The binding site on this HMA domain-containing protein from Pseudomonadota poses a problem of mixed chemistry. Its helices and loops put acidic side chains near lysines and near nonpolar alanines and leucine, so a binder has to accommodate both charges and an oily surface at once. All structures and outcomes here are computed rather than measured, and the predicted effects on binding may be mistaken.

The target sequence is: MITFHVNDMTCGHCAGLINKALKAIDDESKVTVDLERRLVSVVSTQSTIEDIRDAIAEAGYTPTSVEL

The starting antibody Fv is: VH: EVQLVESGAEVKKPGASVKVSCKASGYTFINFRIHWVRQAPGQRLEWMGWIKGRSGRTKYSQKFQDRVTITRDTSASTAYMELSSLRSEDTAIYYCARTPGALPIDGEDHLILSLAYWGQGTLVTVSS VL: QSALTQPASVSGSPGQSITISCTGTSSDIGKYDEVSWFQQHPGKAPKLMLYDVSNRLSGVSSRFSGSKSGNTASLTISGLQAEDEADYYCSSRSKYLPFVFGGGTKLTVL

Here is the predicted structure of the unmutated complex.
């Protein structure tokens, strides 16, 4: 499980865009977006940490820190 | 304004290689992938591969993976596509392209994962 | 490699509506909503008109609309105009490729 802080995701629409971006790189990934804690957690067998970070960045957000 | 400017037309003999450049401007180059797509005269578009600006990691279409090499130079904001062992059927226009990602449309953010930005195309002619 | 199937040509008169089909499989159009339509005039790069089945890019006329059902996506152009005469390509995401393209459809305005 890979987790990023995304401090600039402040609205409900944000969760949808981030989910769409992560499903675009791996449609079988399990994505959890916690808007109150500003965390995005991803379980994927096909995506690297870099792939996930880049997808969140492409959606217009700023991912920081990586947790196991 | 996002722009992708490709190198000029090329004439090659069978068995040679060609390297097309794509200079990007108007955005932070390392934040996006550059895709390469070709179109033979009167034929469909074919996706060839992409390169990530930050890492230089690539993905290739199975059709081209033995002959294509995509690279980039981050200091020049430029991607390159090299196709080796050229044949007459490789005569085509070669495009670089980019997805917009997040864009505001009518005051709302949209995620656009299709190829909205295109280079002008580079004609490569392979003839004896 | 898989390709999406489009009719080779369609035609219509000014002011009429036409529809271009794009048929894939349960592994592309049938599974993913990342379906796009491109317009290409002679000597020009493709222009993205629609993304995600039905969403128009800014500046694209509302005469262009898209839909899908099962494994088939459709582009409809209403109020046909002379400048709509072009080649049209669909694309879809698949499991293995970000873009699988259709064979293209030549639209003639008579």
């Amino acid at each position: 499980m890979i987790t990023f802080h995304v401090n600039d995701m402040t609205c409900g629409h944000c969760a949808g865009l981030i989910n769409k971006a992560l499903k675009a790189i791996d449609d079988e990934s399990k994505v959890t977006v916690d808007l109150e804690r500003r965390l995005v957690s991803v379980v994927s067998t096909q995506s690297t940490i870099e792939d996930i970070r880049d997808a969140i960045a492409e959606a217009g957000y700023t991912p920081t820190s990586v947790e196991l | 304004e996002v722009q992708l400017v490709e190198s000029g037309a090329e004439v090659k003999k069978p068995g040679a290689s060609v390297k097309v450049s794509c200079k990007a401007s108007g955005y932070t180059f390392i934040n996006f992938r550059i895709h390469w797509v070709r179109q033979a005269p009167g034929q469909r578009l074919e996706w060839m591969g992409w390169i990530k600006g930050r890492s230089g990691r690539t993905k290739y279409s199975q059709k081209f993976q033995d002959r294509v090499t995509i690279t980039r130079d981050t200091s020049a904001s430029t991607a390159y596509m090299e196709l080796s062992s050229l044949r007459s059927e490789d005569t085509a226009i070669y495009y670089c392209a980019r997805t917009p990602g997040a864009l505001p449309i009518d005051g709302e953010d949209h995620l656009i994962l299709s190829l909205a930005y295109w280079g002008q195309g580079t004609l490569v002619t392979v003839s004896s | 490699q898989s390709a999406l199937t489009q009719p080779a040509s369609v035609s219509g008169s000014p002011g009429q509506s036409i529809t271009i089909s794009c048929t894939g499989t349960s592994s592309d159009i049938g599974k993913y909503d990342e379906v796009s339509w491109f317009q290409q005039h002679p000597g020009k790069a493709p222009k993205l008109m629609l993304y995600d089945v039905s969403n128009r890019l800014s500046g694209v006329s509302s005469r262009f609309s898209g839909s899908k059902s099962g494994n088939t996506a459709s582009l409809t152009i209403s109020g046909l105009q002379a400048e709509d005469e072009a080649d049209y390509y669909c694309s879809s995401r698949s499991k293995y490729l970000p873009f699988v393209f259709g064979g293209g459809t030549k639209l003639t305005v008579l």

Numbering runs sequentially along each chain, and residues marked heavy or light belong to the antibody. Each mutant is made from, and compared with, the parent, meaning the best design so far.

Q: What happens with heavy Arg33 to Gly in CDR-H1 and light Asp52 to Ser in CDR-L2?

A: The pair is predicted to be harmless, and the parent stays. Heavy Arg33's salt bridge to target Glu58 gives way to a backbone hydrogen bond, and light Asp52's bridge to target Lys20 is lost. Heavy Lys52 swings from target Asp51 and Asp54 to Glu58, which may compensate.

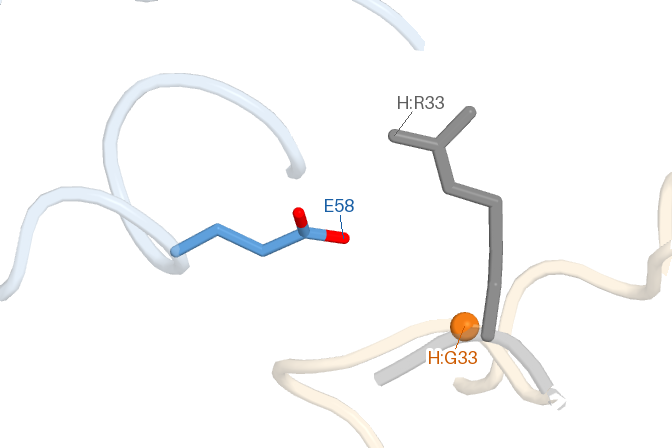
Heavy Arg33 to Gly beside target Glu58, with the old side chain gray, the new one orange and target residues blue. In every panel, a dashed line is a polar contact in that particular model; a bond that most other predictions lack is treated as absent in the text.

Q: How does light Tyr32 to Pro, in CDR-L1, fare?

A: This mutant is expected to be a stronger binder and becomes the parent. The tyrosine packs against target Asp27 and hydrogen-bonds to it, whereas proline makes no lasting contact. Heavy CDR-H1 gains contacts with target Ala57 and Glu58, while CDR-H3 loses some with Glu58 and Ala59. Removing the ring may let the antibody settle differently.

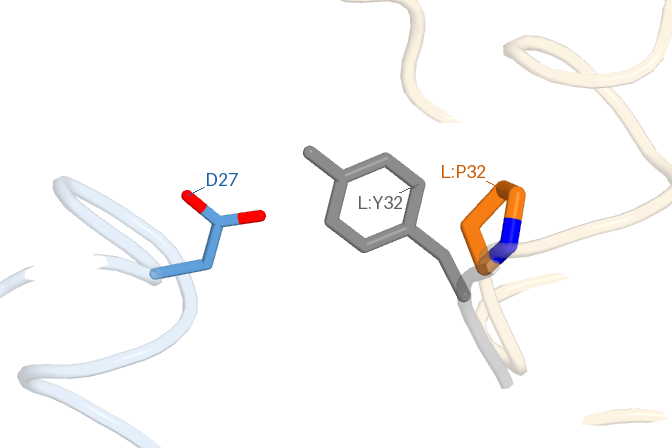
Light Tyr32 to Pro, with target Asp27.

Q: What about heavy Arg54 to Gln in CDR-H2 with heavy Leu111 to Val in CDR-H3?

A: A much weaker binder is expected. In the parent, heavy Arg54 lies near the like charge of target Arg53, and heavy Leu111 nestles among target Leu17, Lys20, Ala21 and Ala59. The mutant has no reliable docking arrangement. Valine may be too short for that patch, though the two edits cannot be separated.

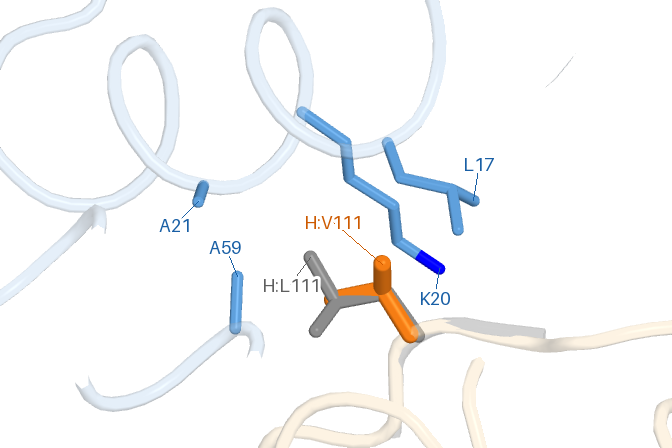
Heavy Leu111 to Val, laid onto the parent's pose, with target Leu17, Lys20, Ala21 and Ala59.

Q: What does heavy Leu113 to Lys do in CDR-H3?

A: It is predicted to be very harmful. Leucine rests against target Lys20, and with lysine in its place the complex cannot be modelled with confidence. A likely reason is that a nonpolar contact becomes a meeting of two positive charges.

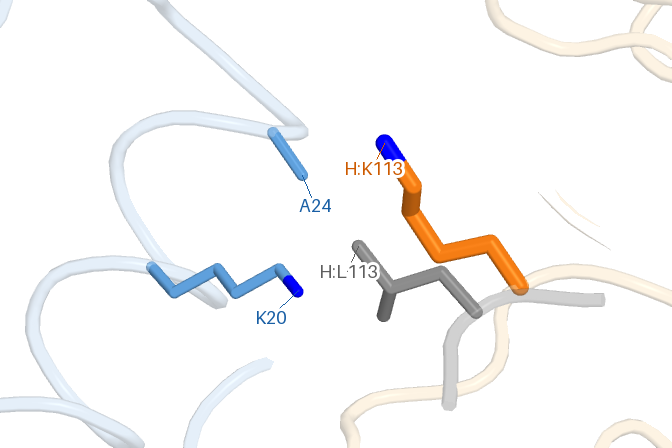
Heavy Leu113 to Lys, with target Lys20 and Ala24.

Q: And heavy Phe32 to Ser in CDR-H1 with heavy Asp109 to Ile in CDR-H3?

A: This mutant is expected to bind far more weakly. Serine gives up the ring's packing on target Glu58. Isoleucine leans on target Leu17, but the backbone hydrogen bond from heavy Asp109 to target His13 is gone. The antibody shifts and loses other CDR-H1 contacts, and either edit could be responsible.

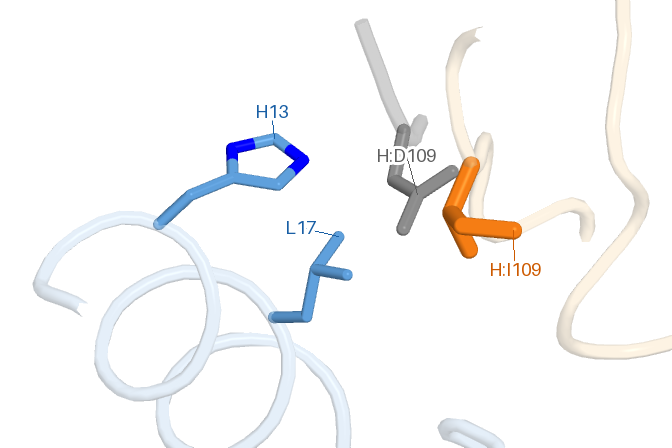
Heavy Asp109 to Ile, with target His13 and Leu17.

Q: What follows from heavy Lys52 to Arg in CDR-H2 and heavy Ala102 to Arg in CDR-H3?

A: The pair is predicted to be helpful, and both edits pass into the new parent. Heavy Arg52 keeps the salt bridge to target Asp51 and packs on Asp51 and Asp54, though it no longer bridges to Asp54. Where alanine only grazes the target, heavy Arg102 lies along target Leu17, Gly60 and Tyr61 and hydrogen-bonds to the backbone of Ala59 and Gly60. Arginine's long stem and hydrogen-donating tip plausibly suit that spot, but neither edit is tested alone.

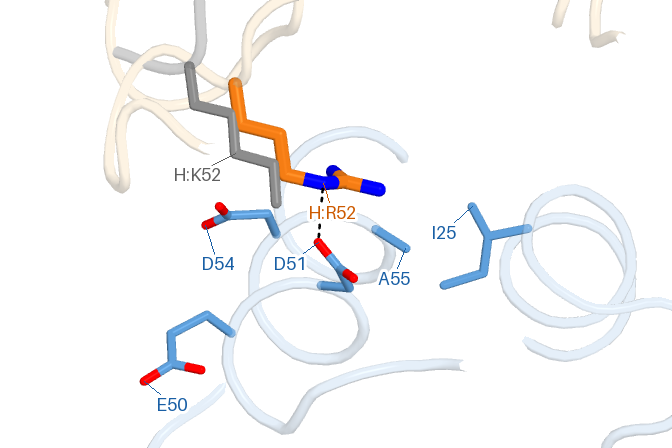
Heavy Lys52 to Arg, with target Ile25, Glu50, Asp51, Asp54 and Ala55.

Q: What is the effect of heavy Arg52 to Asn with heavy Asp109 to Gly?

A: Predicted binding is much weaker. Asparagine hydrogen-bonds to target Asp54 but loses the bridge to Asp51, and heavy Arg54 loses its bridge to target Asp54. Glycine keeps the backbone bond to target His13, although its flexibility might loosen the loop.

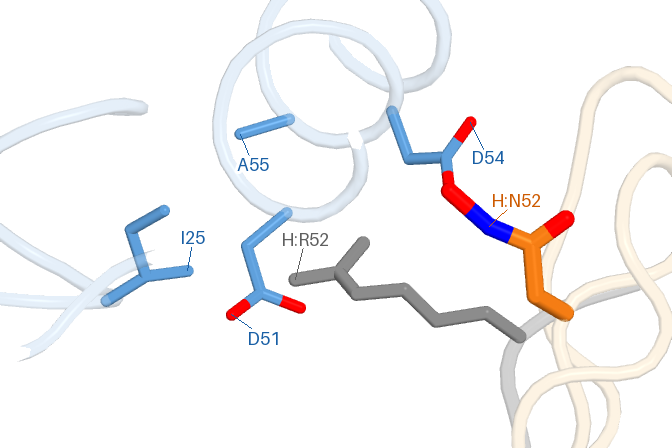
Heavy Arg52 to Asn, with target Ile25, Asp51, Asp54 and Ala55.

Q: How about heavy Arg33 to His with heavy Asp109 to Thr?

A: These edits are predicted to be severely harmful. Histidine still packs on target Glu58, but without the salt bridge or backbone hydrogen bond, and threonine loses the bond to target His13. An earlier mutant tolerates glycine at heavy 33, so the lost charge may not be the whole explanation.

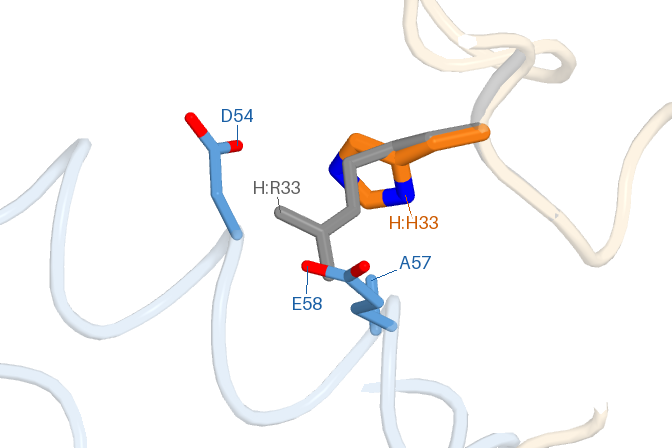
Heavy Arg33 to His, with the parent laid onto the new pose, beside target Asp54, Ala57 and Glu58.

Q: What comes of heavy Arg52 to Ser with heavy Leu113 to Ile?

A: Little change in binding is expected, so the parent is kept. Serine trades the bridge to target Asp51 for a hydrogen bond to Asp54, while isoleucine packs on both target Lys20 and Ala24. Asparagine at heavy 52 makes the same trade, which casts suspicion on its companion edit, heavy Asp109 to Gly. Alternatively, the isoleucine may be offsetting a loss here.

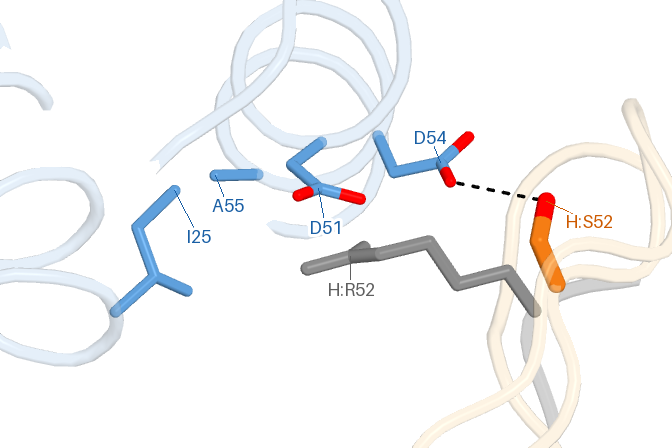
Heavy Arg52 to Ser, with target Ile25, Asp51, Asp54 and Ala55.

Q: What does light Asp52 to Ser do by itself?

A: It is predicted to be harmless and is not carried forward. The salt bridge to target Lys20 becomes a hydrogen bond, which appears to serve about as well.

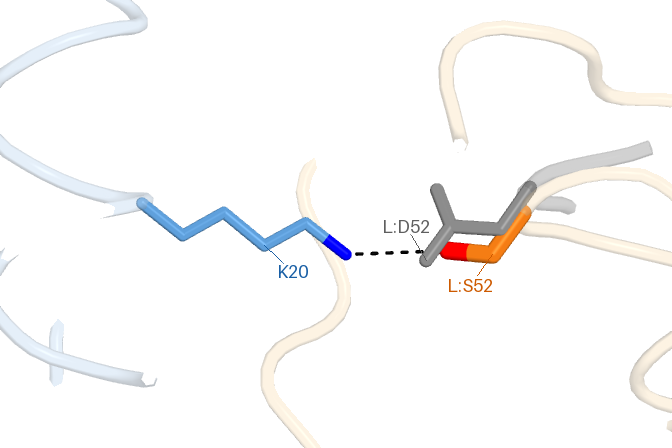
Light Asp52 to Ser, with target Lys20.

Q: And light Arg93 to Lys, in CDR-L3?

A: Expected binding is about the same, and the parent stands. Arginine packs on target Ala24 and bridges to Asp27, while lysine only brushes Ala24. Those contacts seem to contribute little.

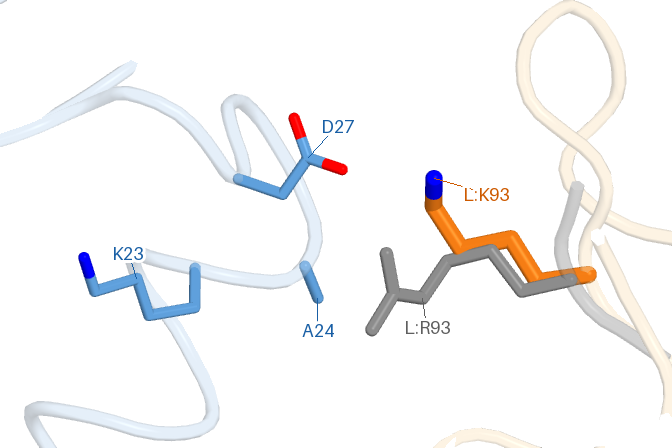
Light Arg93 to Lys, with target Lys23, Ala24 and Asp27.

Q: How do heavy Arg52 to Glu and light Lys31 to Leu, the latter in CDR-L1, turn out?

A: The mutant is expected to be a far weaker binder. Glutamate loses the bridge to target Asp51 and puts a negative charge beside target Asp54, while leucine gives up lysine's bridge to target Asp27. The antibody moves, and heavy Phe32 comes off target Glu58. Repulsion is a plausible cause, though the light edit may add to it.

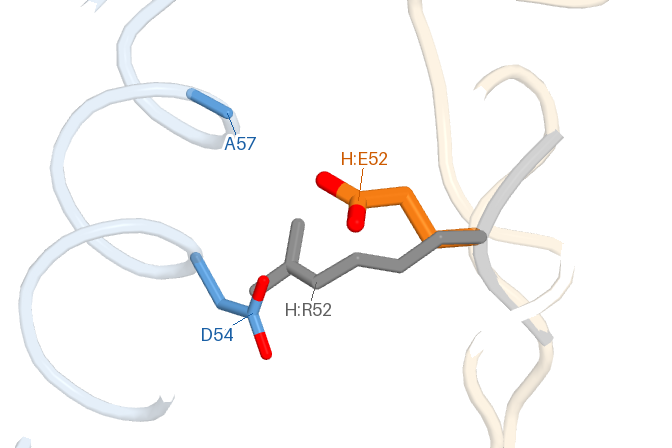
Heavy Arg52 to Glu, with the parent laid onto the new pose, beside target Asp54 and Ala57.

Q: What about heavy Asp109 to Glu with heavy Leu111 to Phe?

A: Together they are predicted to be harmful. Phenylalanine keeps leucine's contacts, including the backbone hydrogen bond to target Lys20. Glutamate preserves the charge at heavy 109 but loses the bond to target His13. That is the visible loss, although the larger ring could also fit less comfortably.

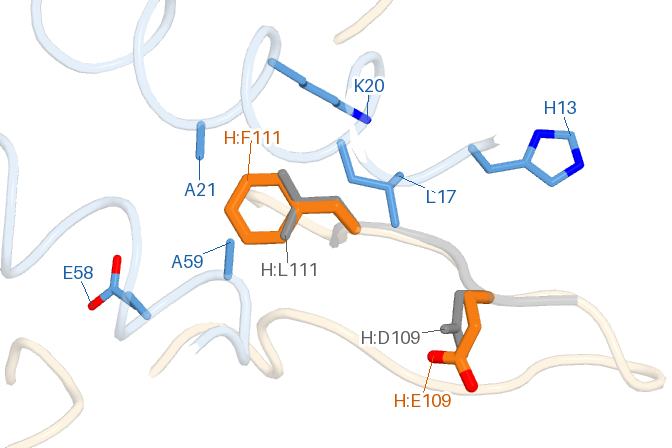
Heavy Leu111 to Phe and heavy Asp109 to Glu, with target His13, Leu17, Lys20, Ala21, Glu58 and Ala59.

Q: What happens with heavy Arg57 to Ser, in CDR-H2?

A: The edit is predicted to be harmless, leaving the parent in place. Serine loses the packing and salt bridge with target Asp51. Heavy Arg52 also pairs with that aspartate in the parent, so a second partner may be redundant.

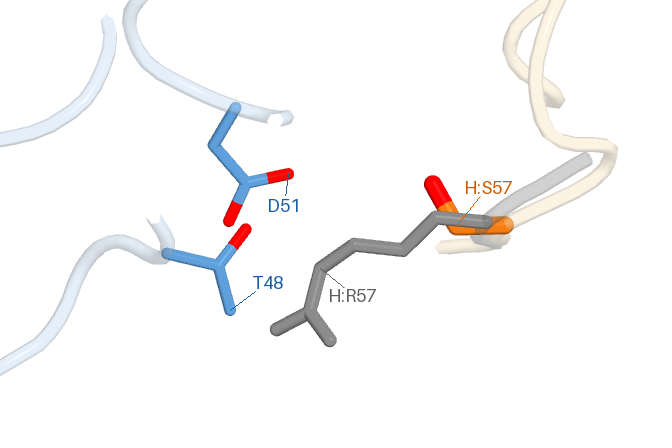
Heavy Arg57 to Ser, with target Thr48 and Asp51.

Q: What results from heavy Asn31 to Ile in CDR-H1 with heavy Glu108 to His in CDR-H3?

A: A stronger binder is expected, and it becomes the parent with both edits. Heavy 31 only skims target Asp54, Ala57 and Glu58 before and after, and heavy 108 holds no stable contact either way. The contacts do not explain the gain.

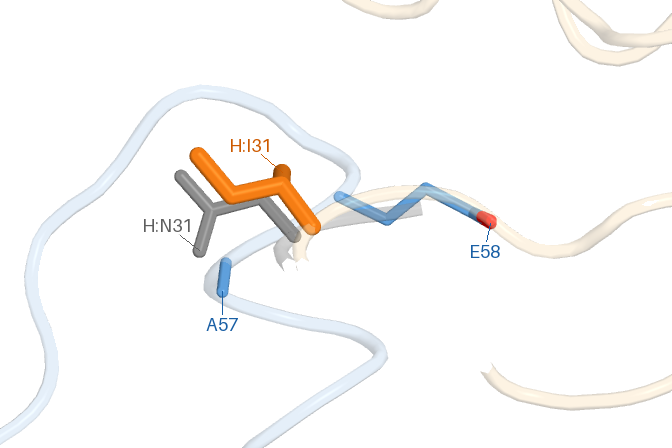
Heavy Asn31 to Ile, with target Ala57 and Glu58.

Q: How does heavy Arg52 to His with light Arg93 to His compare?

A: It is expected to be a weaker binder. Heavy His52 packs on target Asp54 but loses the bridge to Asp51, and light His93 lets go of target Ala24 and Asp27. New hydrogen bonds from light Lys95 and Tyr96 to target Gln46 do not make up the difference. Earlier mutants tolerate losing each bridge, so losing both may matter, or histidine may fit poorly.

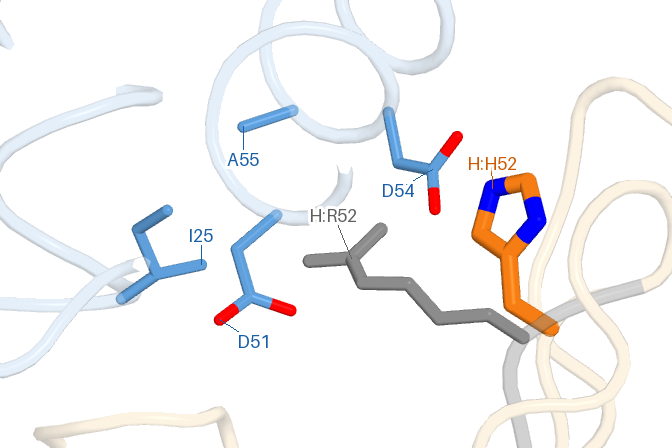
Heavy Arg52 to His, with target Ile25, Asp51, Asp54 and Ala55.

Q: And heavy Ser55 to Ala, in CDR-H2?

A: No real change in binding is predicted, and the parent is retained. Both side chains make only glancing contact with target Asp54, so the hydroxyl seems dispensable.

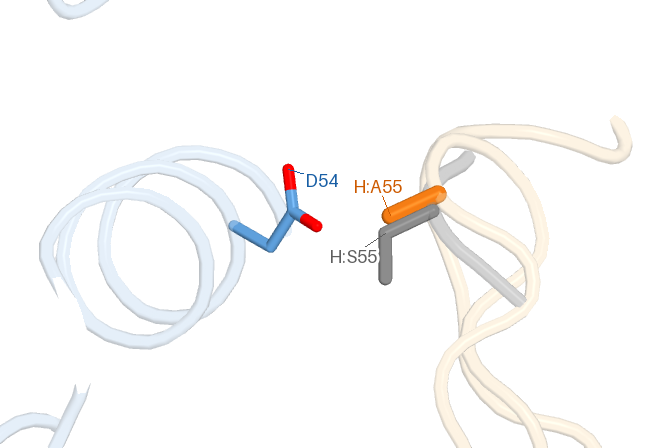
Heavy Ser55 to Ala, with target Asp54.

The best design overall carries light Tyr32 to Pro and heavy Asn31 to Ile, Lys52 to Arg, Ala102 to Arg and Glu108 to His. It is expected to be a much stronger binder than the start, and its interface is modelled with confidence.

Its sequence is: VH: EVQLVESGAEVKKPGASVKVSCKASGYTFIIFRIHWVRQAPGQRLEWMGWIRGRSGRTKYSQKFQDRVTITRDTSASTAYMELSSLRSEDTAIYYCARTPGRLPIDGHDHLILSLAYWGQGTLVTVSS VL: QSALTQPASVSGSPGQSITISCTGTSSDIGKPDEVSWFQQHPGKAPKLMLYDVSNRLSGVSSRFSGSKSGNTASLTISGLQAEDEADYYCSSRSKYLPFVFGGGTKLTVL

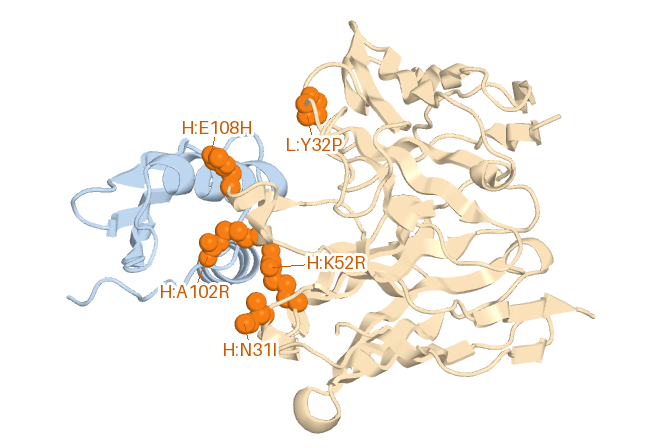
The whole final complex, with the target pale blue, the antibody pale orange and the side chains that differ from the start as orange spheres.

For this target, the predictions favor a nonpolar CDR-H3 surface, with leucine at heavy 111 against target Leu17, Lys20, Ala21 and Ala59, and leucine or isoleucine at heavy 113 against Lys20. They favor arginine at heavy 102, reaching the backbone of target Ala59 and Gly60. They also favor keeping heavy Asp109 by target His13, since every mutant that replaces it scores as a weaker predicted binder, though each has a second edit.

On the acidic side, the favored arrangement has heavy Phe32 and Arg33 at target Glu58, and CDR-H2 arginines facing target Asp51 and Asp54. Individual salt bridges are often expendable, as at heavy 57, light 52 and light 93. Proline is preferred to tyrosine at light 32, and heavy Ile31 and His108 are favored as a pair despite making little contact.

The clearest thing to avoid is a positive charge at heavy 113, next to target Lys20. With less certainty, the predictions also argue against an acid at heavy 52 and against changing the size of heavy Leu111.